The target was the PCI domain of COP9 signalosome complex subunit 9 from Eremothecium gossypii. Its site was a largely helical surface with connecting loops, mixing acidic and hydrophobic side chains, and the binder was an antibody Fv. The structures were modeled, so every effect on binding is a prediction rather than a measurement.

Target sequence: EVLHAVLDPKAVHFKQFWLSSVDRDESELLEVLCFGNYGDLNAIQSCEEWKDAIESKLRTLTLLGLCEVPSELEYDQAMASCCIPDDVILEQRMVELQAQVHFQLDSVGRRIKVLR

Starting Fv: VH: DVQLQESGPSLVKPSQTLSLTCSVTGDSDSLAFLSWIRKFPGNRLEYMGYVFRSGRTFYNPSLKSRISITRDTSKNQYYLDLNSVTTEDTATYYCANYNASYWGQGTLVTVSA VL: DIVLTQSPATLSVTPGNSVSLSCRASQSVNAFVHWYQQKSHESPRLLIKYASTLVSGIPSRFRGRGRGTRFRLSINSVETEDFGMYFCQQGYNSPKTFGGGTKLEIK

Here is the predicted structure of the unmutated complex.
């Protein structure tokens, strides 16, 4: 079920769910998860009761998107781009992404080195 | 990759409906929501609205009930209708994909008597 | 609606020099600002997403920074192909809005 995938902190691949979805509300939610911005949540009214979980997933997917290419990300910029409130949460989200992204965390220097 | 192409008339008279088509080709990402954006003389851009794969739409309130964005899944085409146009609707009209990373070439529509 | 104010409206520069373009939001948009380039007779091209993330294929001389209400796009060592219009856009709140643009032109 899509809700189980939204709640699973390791689940980041929603495009196949989106392509196969037949329920209108589920399809629109998946479309925002795959392609949308935070502001697009206001276009899908049926998801109010899961708002916190959906916002959390969108923040993780945005962070994954920042890691598409090798780079070095400052914690403050990654946190701002993803609406992540503190270093501990940022680092937890990066650990949850370790199956998809190769990276090094510098907790003292507050940088993420995206490798491949 | 996604490719987008706008088509429609280049001249529309005031009070008529401006109707444009966006033809979309590409991978499965081309099925995602599609946006219409216009650029006025003087380089001002306005985000007009978008339509989900489901057909649900979101419109800029500045366009109120004048705007309609629809899609035809069998043709992979998206349509913009803007009713009751005035000369202030003269602009270059673009369709763009969900994150506006791909834009059509744009089509200039002049509203003139 | 969130108003994005870009400055300067026009920026004249000699190739090889560096520039910084400003975009100010009327209220916080966190980091949900994107930057576009539009050259004469071309469609807009996405350069920077989420304030600071360089889009694949865009030269590294482009750099974005900002958070909240103040955003900047920097171009180190401007090249002749960089002249044109630059727009910021926010996707944090509906409706999505664009700044008024900065024209980058040869001095």
């Amino acid at each position: 079920e899509v809700l189980h995938a939204v709640l699973d902190p390791k689940a980041v691949h929603f495009k196949q769910f989106w392509l196969s979805s037949v329920d209108r509300d589920e399809s629109e939610l998946l479309e925002v998860l795959c392609f949308g911005n935070y502001g697009d949540l206001n276009a899908i009214q049926s998801c109010e009761e899961w708002k916190d979980a959906i916002e959390s997933k969108l923040r993780t997917l945005t962070l994954l998107g920042l890691c598409e290419v090798p780079s070095e990300l400052e914690y403050d910029q990654a946190m701002a781009s993803c609406c992540i409130p503190d270093d501990v949460i940022l680092e937890q989200r990066m650990v949850e992404l370790q199956a998809q992204v190769h990276f090094q965390l510098d907790s003292v220097g507050r940088r993420i080195k995206v490798l491949r | 990759d996604v490719q987008l192409q706008e088509s429609g008339p280049s001249l529309v008279k005031p009070s008529q409906t401006l109707s444009l088509t966006c033809s979309v080709t590409g991978d499965s990402d081309s099925l995602a929501f599609l946006s219409w954006i216009r650029k006025f003389p003087g380089n001002r851009l306005e985000y007009m609205g978008y339509v989900f794969r489901s057909g649900r739409t979101f419109y800029n309130p500045s366009l109120k009930s004048r705007i309609s964005i629809t899609r035809d899944t069998s043709k992979n085409q998206y349509y913009l209708d803007l009713n009751s146009v005035t000369t202030e609707d003269t602009a270059t009209y673009y369709c763009a994909n969900y994150n506006a990373s791909y834009w059509g070439q744009g089509t200039l529509v002049t509203v003139s008597a | 609606d969130i108003v994005l104010t870009q400055s300067p409206a026009t920026l004249s520069v000699t190739p090889g020099n560096s520039v910084s373009l400003s975009c100010r939001a009327s209220q916080s948009v966190n980091a949900f600002v994107h930057w576009y380039q539009q050259k004469s007779h071309e469609s807009p091209r996405l350069l920077i997403k989420y304030a600071s993330t360089l889009v694949s294929g865009i030269p590294s001389r482009f750099r974005g920074r900002g958070r909240g209400t103040r955003f900047r796009l920097s171009i180190n060592s401007v090249e002749t192909e960089d002249f044109g219009m630059y727009f910021c856009q926010q996707g944090y709140n509906s409706p999505k809005t664009f700044g008024g643009g900065t024209k980058l032109e040869i001095k």

Numbering runs sequentially along each chain, without an antibody numbering scheme. Antibody residues are marked heavy or light, and unmarked residues belong to the target. Each variant was compared with its parent, the best design up to that point.

## Variant 1

Heavy Phe52→Ile + heavy Tyr98→Pro lowered the predicted affinity relative to the parent. Heavy Phe52, in CDR-H2, had packed against Glu28, Glu31, Val32 and Ile44, and heavy Tyr98, in CDR-H3, against Phe35. The variant could not be placed reliably on the target, so its contacts were unknown. Losing either ring, or constraining the loop with proline, could have been responsible.

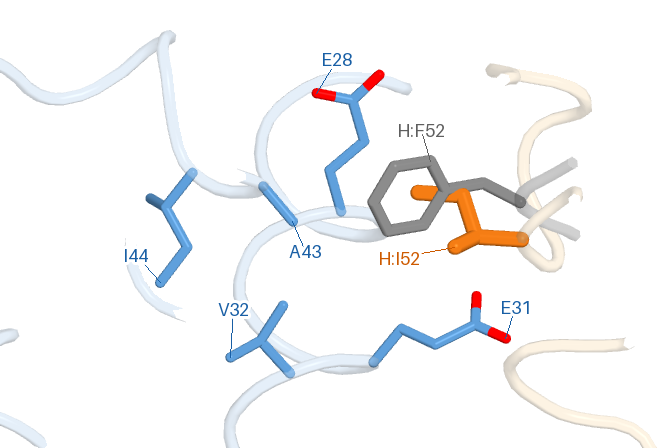
Heavy Phe52→Ile near Glu28, Glu31, Val32 and Ile44, with the old side chain gray, the new one orange and target residues blue. Dashes in these pictures mark polar contacts in a single prediction; the text follows the consensus of the predictions, so the two can differ.

## Variant 2

With heavy Asn99→Arg, the modeled grip on the target tightened. The asparagine in CDR-H3 had made no lasting contact, whereas arginine hydrogen-bonded to the backbone of Cys34 and lay against Phe35. Its length and hydrogen-bond donors probably let it reach a backbone that asparagine had left unused. This variant became the parent.

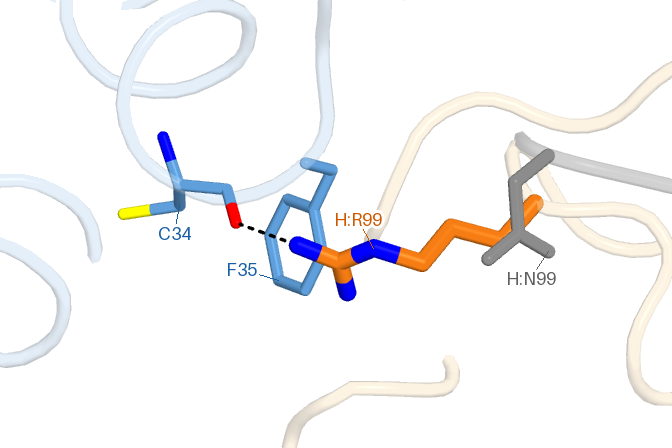
Heavy Asn99→Arg beside Cys34 and Phe35.

## Variant 3

Heavy Ser54→Thr + light Ala31→Gly had the advantage over the parent in predicted binding. Threonine kept the serine's hydrogen bond to Glu28 and also packed against Arg24. In CDR-L1, alanine had rested on Ala80 and Ser81, while glycine formed a backbone-to-backbone hydrogen bond with Ala80. Removing the methyl group may have let the loop settle closer, and neighboring light Phe32 gained contact with Asn37 and Cys83. Both mutations were carried forward.

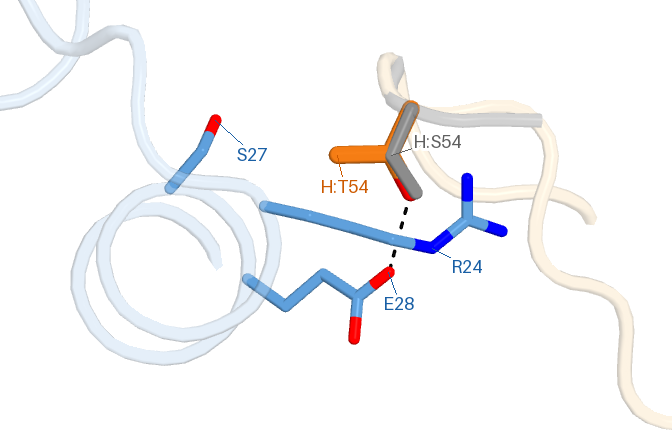
Heavy Ser54→Thr with Arg24, Ser27 and Glu28.

## Variant 4

The reversion heavy Thr54→Ser left predicted binding about the same. Both residues packed against Arg24 and Glu28 and hydrogen-bonded to Glu28, so the extra methyl group seemed to matter little. This pointed to light Gly31 as the likelier source of the previous gain. The parent kept its threonine.

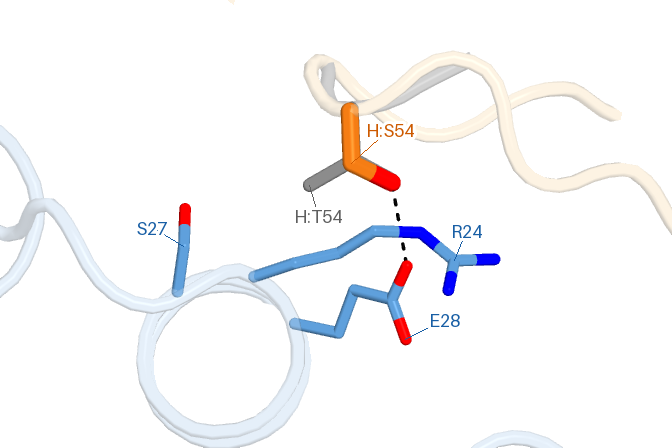
Heavy Thr54→Ser with Arg24, Ser27 and Glu28.

## Variant 5

The heavy Tyr50→Phe + light Phe32→Ile variant was predicted to bind tighter than the parent. Heavy position 50 only grazed Ala43 with either ring. Light Ile32 kept the packing on Asn37 and Tyr38 but gave up Ser81 and Cys83, while light Tyr92 gained contact with Tyr38 and heavy Thr54 made a backbone hydrogen bond to Arg24. A smaller side chain may have let the light loops fit better, though neither mutation was tested alone. Both were kept.

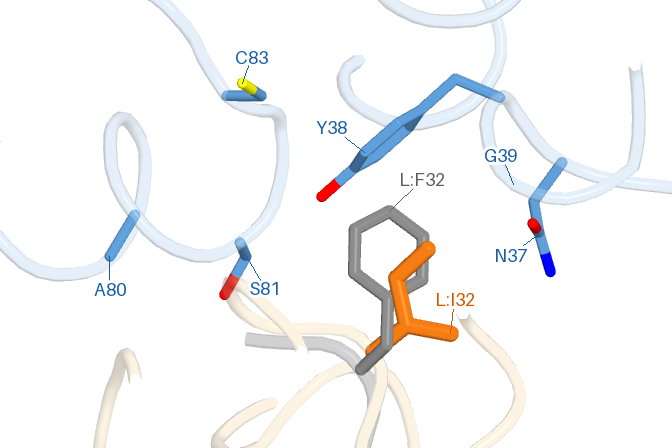
Light Phe32→Ile among Asn37, Tyr38, Ser81 and Cys83.

## Variant 6

Heavy Ser28→Glu + light Ser52→Gln gave a weaker predicted binder than the parent. Glutamate in CDR-H1 added packing on Lys15 to the existing Leu19 contact, but formed no salt bridge. Glutamine in CDR-L2 touched Gln77, as serine had. The cost may have arisen elsewhere, since heavy Thr54 and heavy Arg56 lost their hydrogen bonds to Arg24 and Ala43, and heavy Arg56 came near the like-charged Arg24.

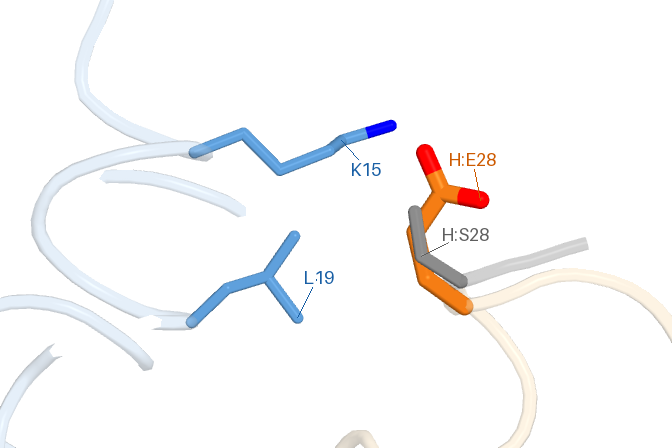
Heavy Ser28→Glu next to Lys15 and Leu19.

## Variant 7

After heavy Arg53→Phe + light Leu54→Arg, the computed affinity fell. Phenylalanine preserved the packing on Trp18 and the main-chain hydrogen bond to Glu31, but could not replace the arginine's hydrogen bond to the Trp18 backbone. Light Leu54 had only brushed Val69, and its replacement found no steady partner. The lost hydrogen bond was a plausible cause, though the pair was not separated.

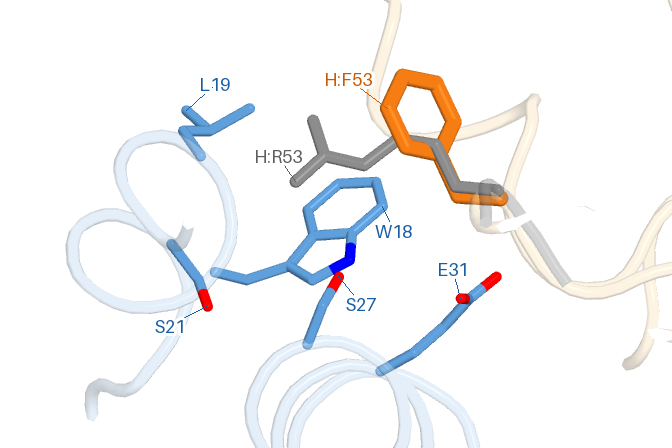
Heavy Arg53→Phe with Trp18, Ser21, Ser27 and Glu31.

## Variant 8

With heavy Phe52→Trp + heavy Arg53→Pro + heavy Tyr98→Trp, the predicted grip loosened greatly. In the parent, heavy Phe52 lay against Glu28, Glu31, Val32 and Ala43, heavy Arg53 bonded to Trp18 and Glu31, and heavy Tyr98 contacted Gly36 and Asp40. No dependable binding arrangement emerged for the variant. The larger rings may have crowded the interface, and proline has no hydrogen-bond donor.

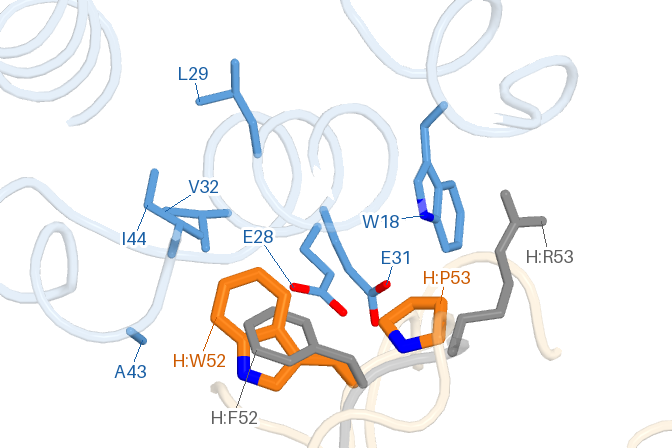
Heavy Phe52→Trp + heavy Arg53→Pro, laid onto the parent's pose, near Trp18, Glu28, Glu31 and Val32.

## Variant 9

Heavy Phe33→Leu + heavy Phe50→Tyr + heavy Tyr98→Phe came out ahead of the parent in modeled binding. Leucine in CDR-H1 kept the packing and backbone hydrogen bond with Glu31 but no longer touched Phe35. The restored heavy Tyr50 still only skimmed Ala43. Heavy Phe98 stayed against Gly36 and Asp40, without the tyrosine's hydrogen bond to Asp40. Although heavy Arg53 gained a hydrogen bond to Ser21, the contacts did not clearly explain the improvement. All three mutations were carried forward.

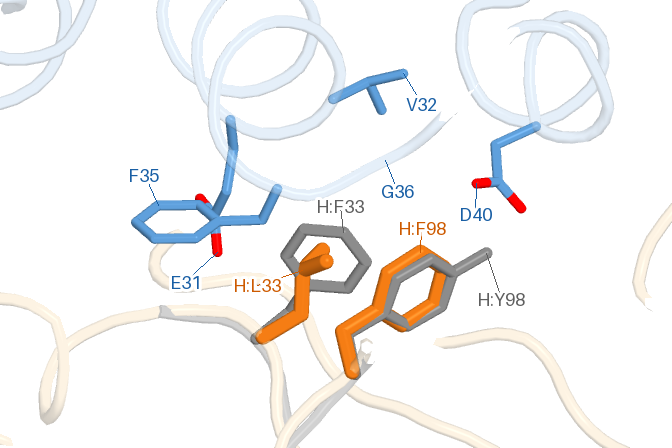
Heavy Phe33→Leu + heavy Tyr98→Phe with Glu31, Phe35, Gly36 and Asp40.

## Variant 10

Heavy Phe58→Leu + light Ser52→Arg worsened predicted binding. Leucine packed on Ala43, as phenylalanine had. Arginine retained the Gln77 contact and added a salt bridge to Glu74 and a hydrogen bond to the Glu72 backbone. These contacts left the decline unexplained, although in general a new salt bridge may not repay the cost of shedding water and immobilizing a long side chain.

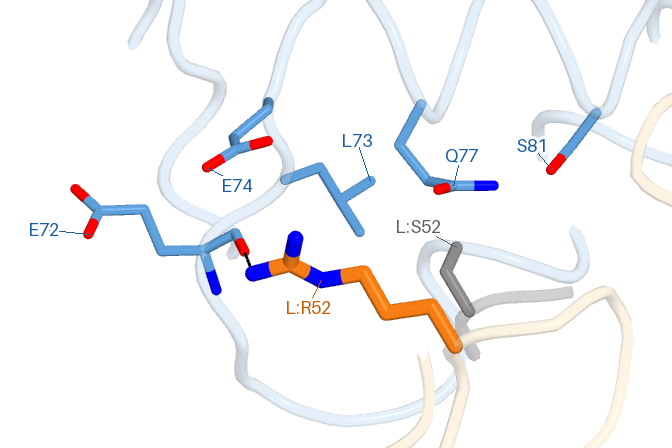
Light Ser52→Arg beside Glu72, Glu74 and Gln77.

## Variant 11

The heavy Phe52→Asn + light Thr53→Val variant was expected to bind far more weakly than the parent. Asparagine hydrogen-bonded to Glu31 but abandoned the ring's contacts with Glu28, Val32 and Ala43, and several CDR-H1 contacts also disappeared. Valine rested on Leu66 just as threonine had. The likelier cause was therefore the heavy mutation, which put a small polar group where a broad nonpolar face had been.

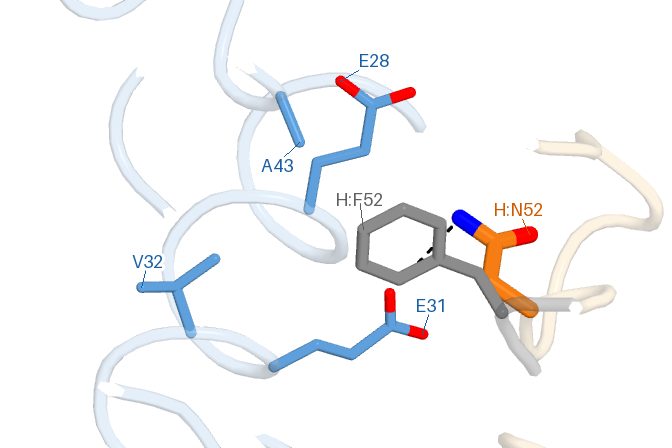
Heavy Phe52→Asn among Glu28, Glu31, Val32 and Ala43.

## Variant 12

Heavy Arg56→Lys + light Tyr50→Asn made a much weaker binder in the prediction. Lysine reproduced the salt bridge to Glu28 and the hydrogen bond to the Ala43 backbone. In CDR-L2, light Tyr50 had spread across Asn37, Thr62 and Leu66, whereas asparagine hydrogen-bonded to Asn37 and kept Thr62 but missed Leu66. Both made a backbone hydrogen bond to Ser81. Lost aromatic packing seemed the more probable explanation.

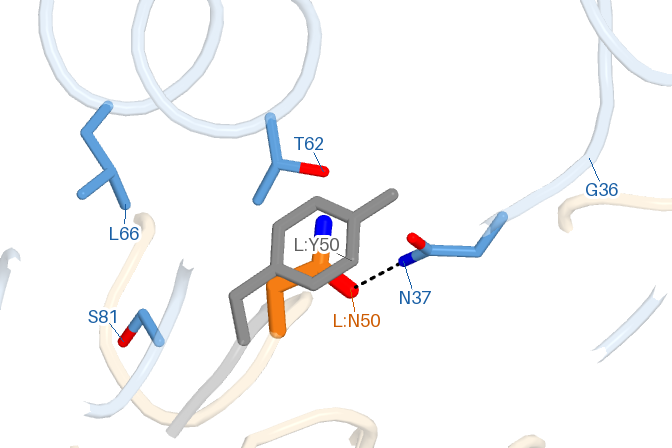
Light Tyr50→Asn with Asn37, Thr62, Leu66 and Ser81.

## Variant 13

Heavy Asp29→Ser + heavy Arg53→Trp sharply lowered the modeled affinity. Serine gave up the aspartate's salt bridge to Lys15 and its packing on Phe35, leaving only glancing contacts. Tryptophan still lay on Trp18 but lost the arginine's hydrogen bonds to Ser21, Ser27 and the Trp18 backbone. Stripping polar contacts from two neighboring loops probably loosened this end of the interface.

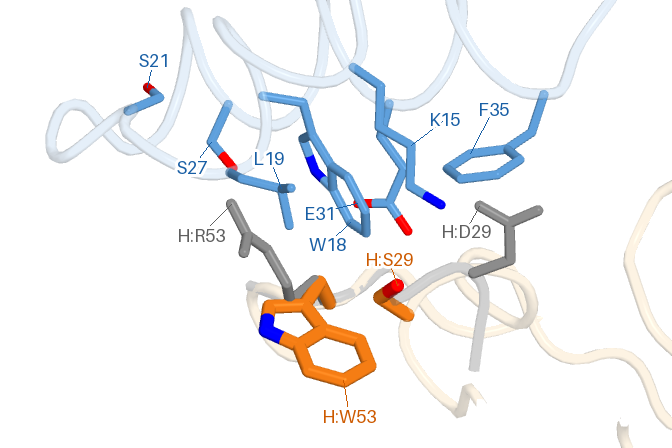
Heavy Asp29→Ser + heavy Arg53→Trp near Lys15, Trp18, Ser21, Ser27 and Phe35.

## Variant 14

With heavy Asp29→Thr + heavy Arg53→Tyr + heavy Phe58→Tyr, the computed grip slackened. Threonine replaced the Lys15 salt bridge with a hydrogen bond and touched Leu19 instead of Phe35. Heavy Tyr58 lost steady contact with Ala43. Heavy Tyr53, like the other rings tried there, packed on Trp18 without the arginine's side-chain hydrogen bonds, again suggesting that packing alone was insufficient.

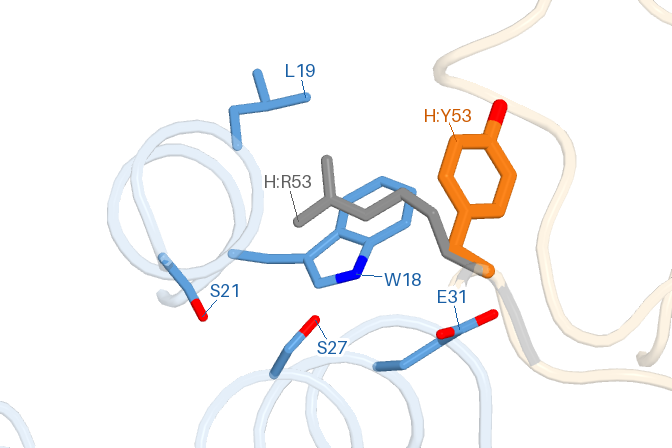
Heavy Arg53→Tyr with Trp18, Ser21, Ser27 and Glu31.

## Variant 15

Between heavy Arg99→Lys and the parent, predicted binding favored the parent. Lysine kept the charge and the packing on Phe35, but not the hydrogen bonds to the backbones of Cys34 and Phe35. Together with the earlier single mutation here, this suggested that the position needed arginine's forked guanidinium group, which can bond to adjacent carbonyls, more than charge alone.

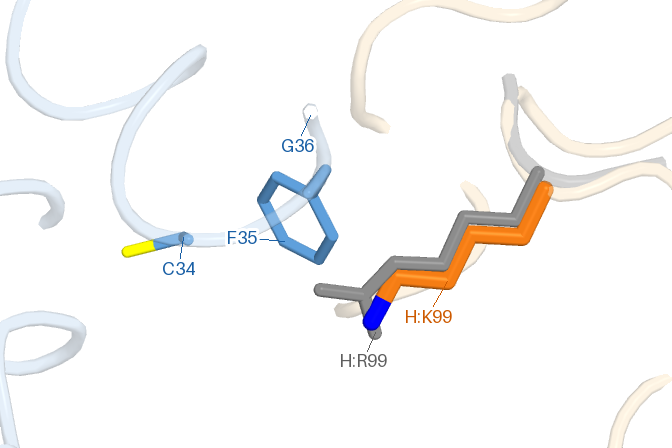
Heavy Arg99→Lys beside Cys34, Phe35 and Gly36.

## Variant 16

Heavy Leu31→Ile + heavy Phe52→Leu greatly worsened the expected binding. Isoleucine in CDR-H1 scarcely reached Trp18, on which heavy Leu31 had packed, and nearby heavy Asp29 lost its salt bridge to Lys15. Heavy Leu52 kept Glu28 and Glu31 but fell short of Val32 and Ala43. Both replacements were hydrophobic, so shape and reach appeared to matter as well as chemistry.

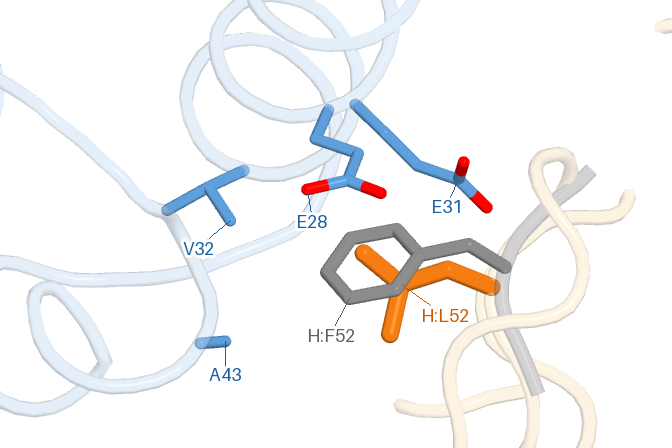
Heavy Phe52→Leu among Glu28, Glu31, Val32 and Ala43.

## Variant 17

The heavy Phe52→Tyr + light Gly31→Tyr variant was predicted to bind far less tightly than the parent, and its position on the target was too uncertain to assign contacts. The added hydroxyl may not have fitted where heavy Phe52 met Val32 and Ala43. Equally, a bulky ring at light position 31 may have prevented the close backbone hydrogen bond to Ala80.

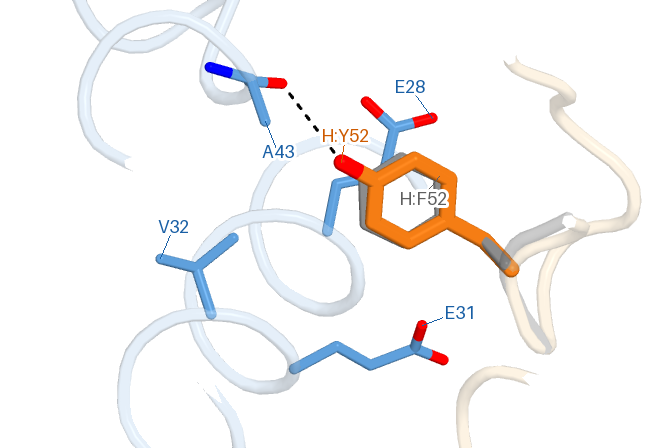
Heavy Phe52→Tyr near Glu28, Glu31, Val32 and Ala43.

## The final design and what the target favors

Variant 9 was the best design overall, with a confidently modeled interface and far better predicted binding than the start. It carried heavy Phe33→Leu + heavy Ser54→Thr + heavy Tyr98→Phe + heavy Asn99→Arg, together with light Ala31→Gly + light Phe32→Ile.

Final Fv: VH: DVQLQESGPSLVKPSQTLSLTCSVTGDSDSLALLSWIRKFPGNRLEYMGYVFRTGRTFYNPSLKSRISITRDTSKNQYYLDLNSVTTEDTATYYCANFRASYWGQGTLVTVSA VL: DIVLTQSPATLSVTPGNSVSLSCRASQSVNGIVHWYQQKSHESPRLLIKYASTLVSGIPSRFRGRGRGTRFRLSINSVETEDFGMYFCQQGYNSPKTFGGGTKLEIK

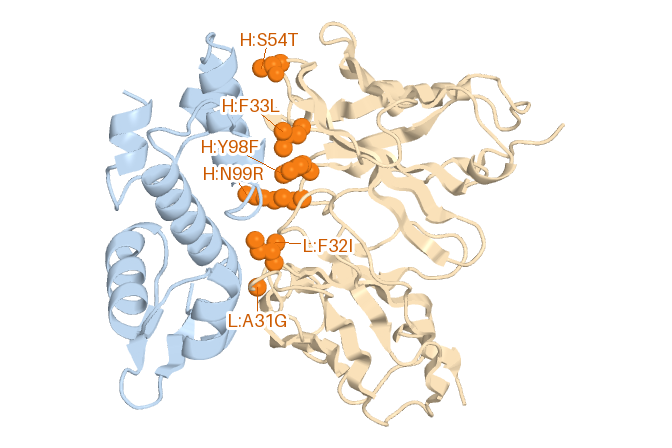
The final complex, with the target pale blue, the antibody pale orange and side chains that differ from the start shown as orange spheres.

The predictions most clearly favored arginine at heavy 99, bonding to the backbones of Cys34 and Phe35. They also favored phenylalanine at heavy 52, across Glu28, Glu31, Val32 and Ala43, and arginine at heavy 53, combining packing on Trp18 with hydrogen bonds around it. Every replacement at those two positions fared worse, although always alongside other mutations.

With the same caution, the models preferred aspartate at heavy 29 opposite Lys15, leucine at heavy 31 against Trp18, tyrosine at light 50 over Thr62 and Leu66, and glycine at light 31 close to Ala80. Moderate hydrophobic side chains suited heavy 33 and light 32, phenylalanine suited heavy 98, and either serine or threonine served at heavy 54. Heavy Arg56, light Lys49, light Arg65 and light Lys96 paired with the acidic Glu28, Glu68, Glu74 and Asp40, respectively.

The predictions argued against trading the arginines at heavy 53 and 99 for residues that could not repeat their hydrogen bonds, shrinking the rings at heavy 52 and light 50, or adding bulk at heavy 52 or light 31. Longer side chains at heavy 28 and light 52 brought no evident benefit, even when they made new contacts.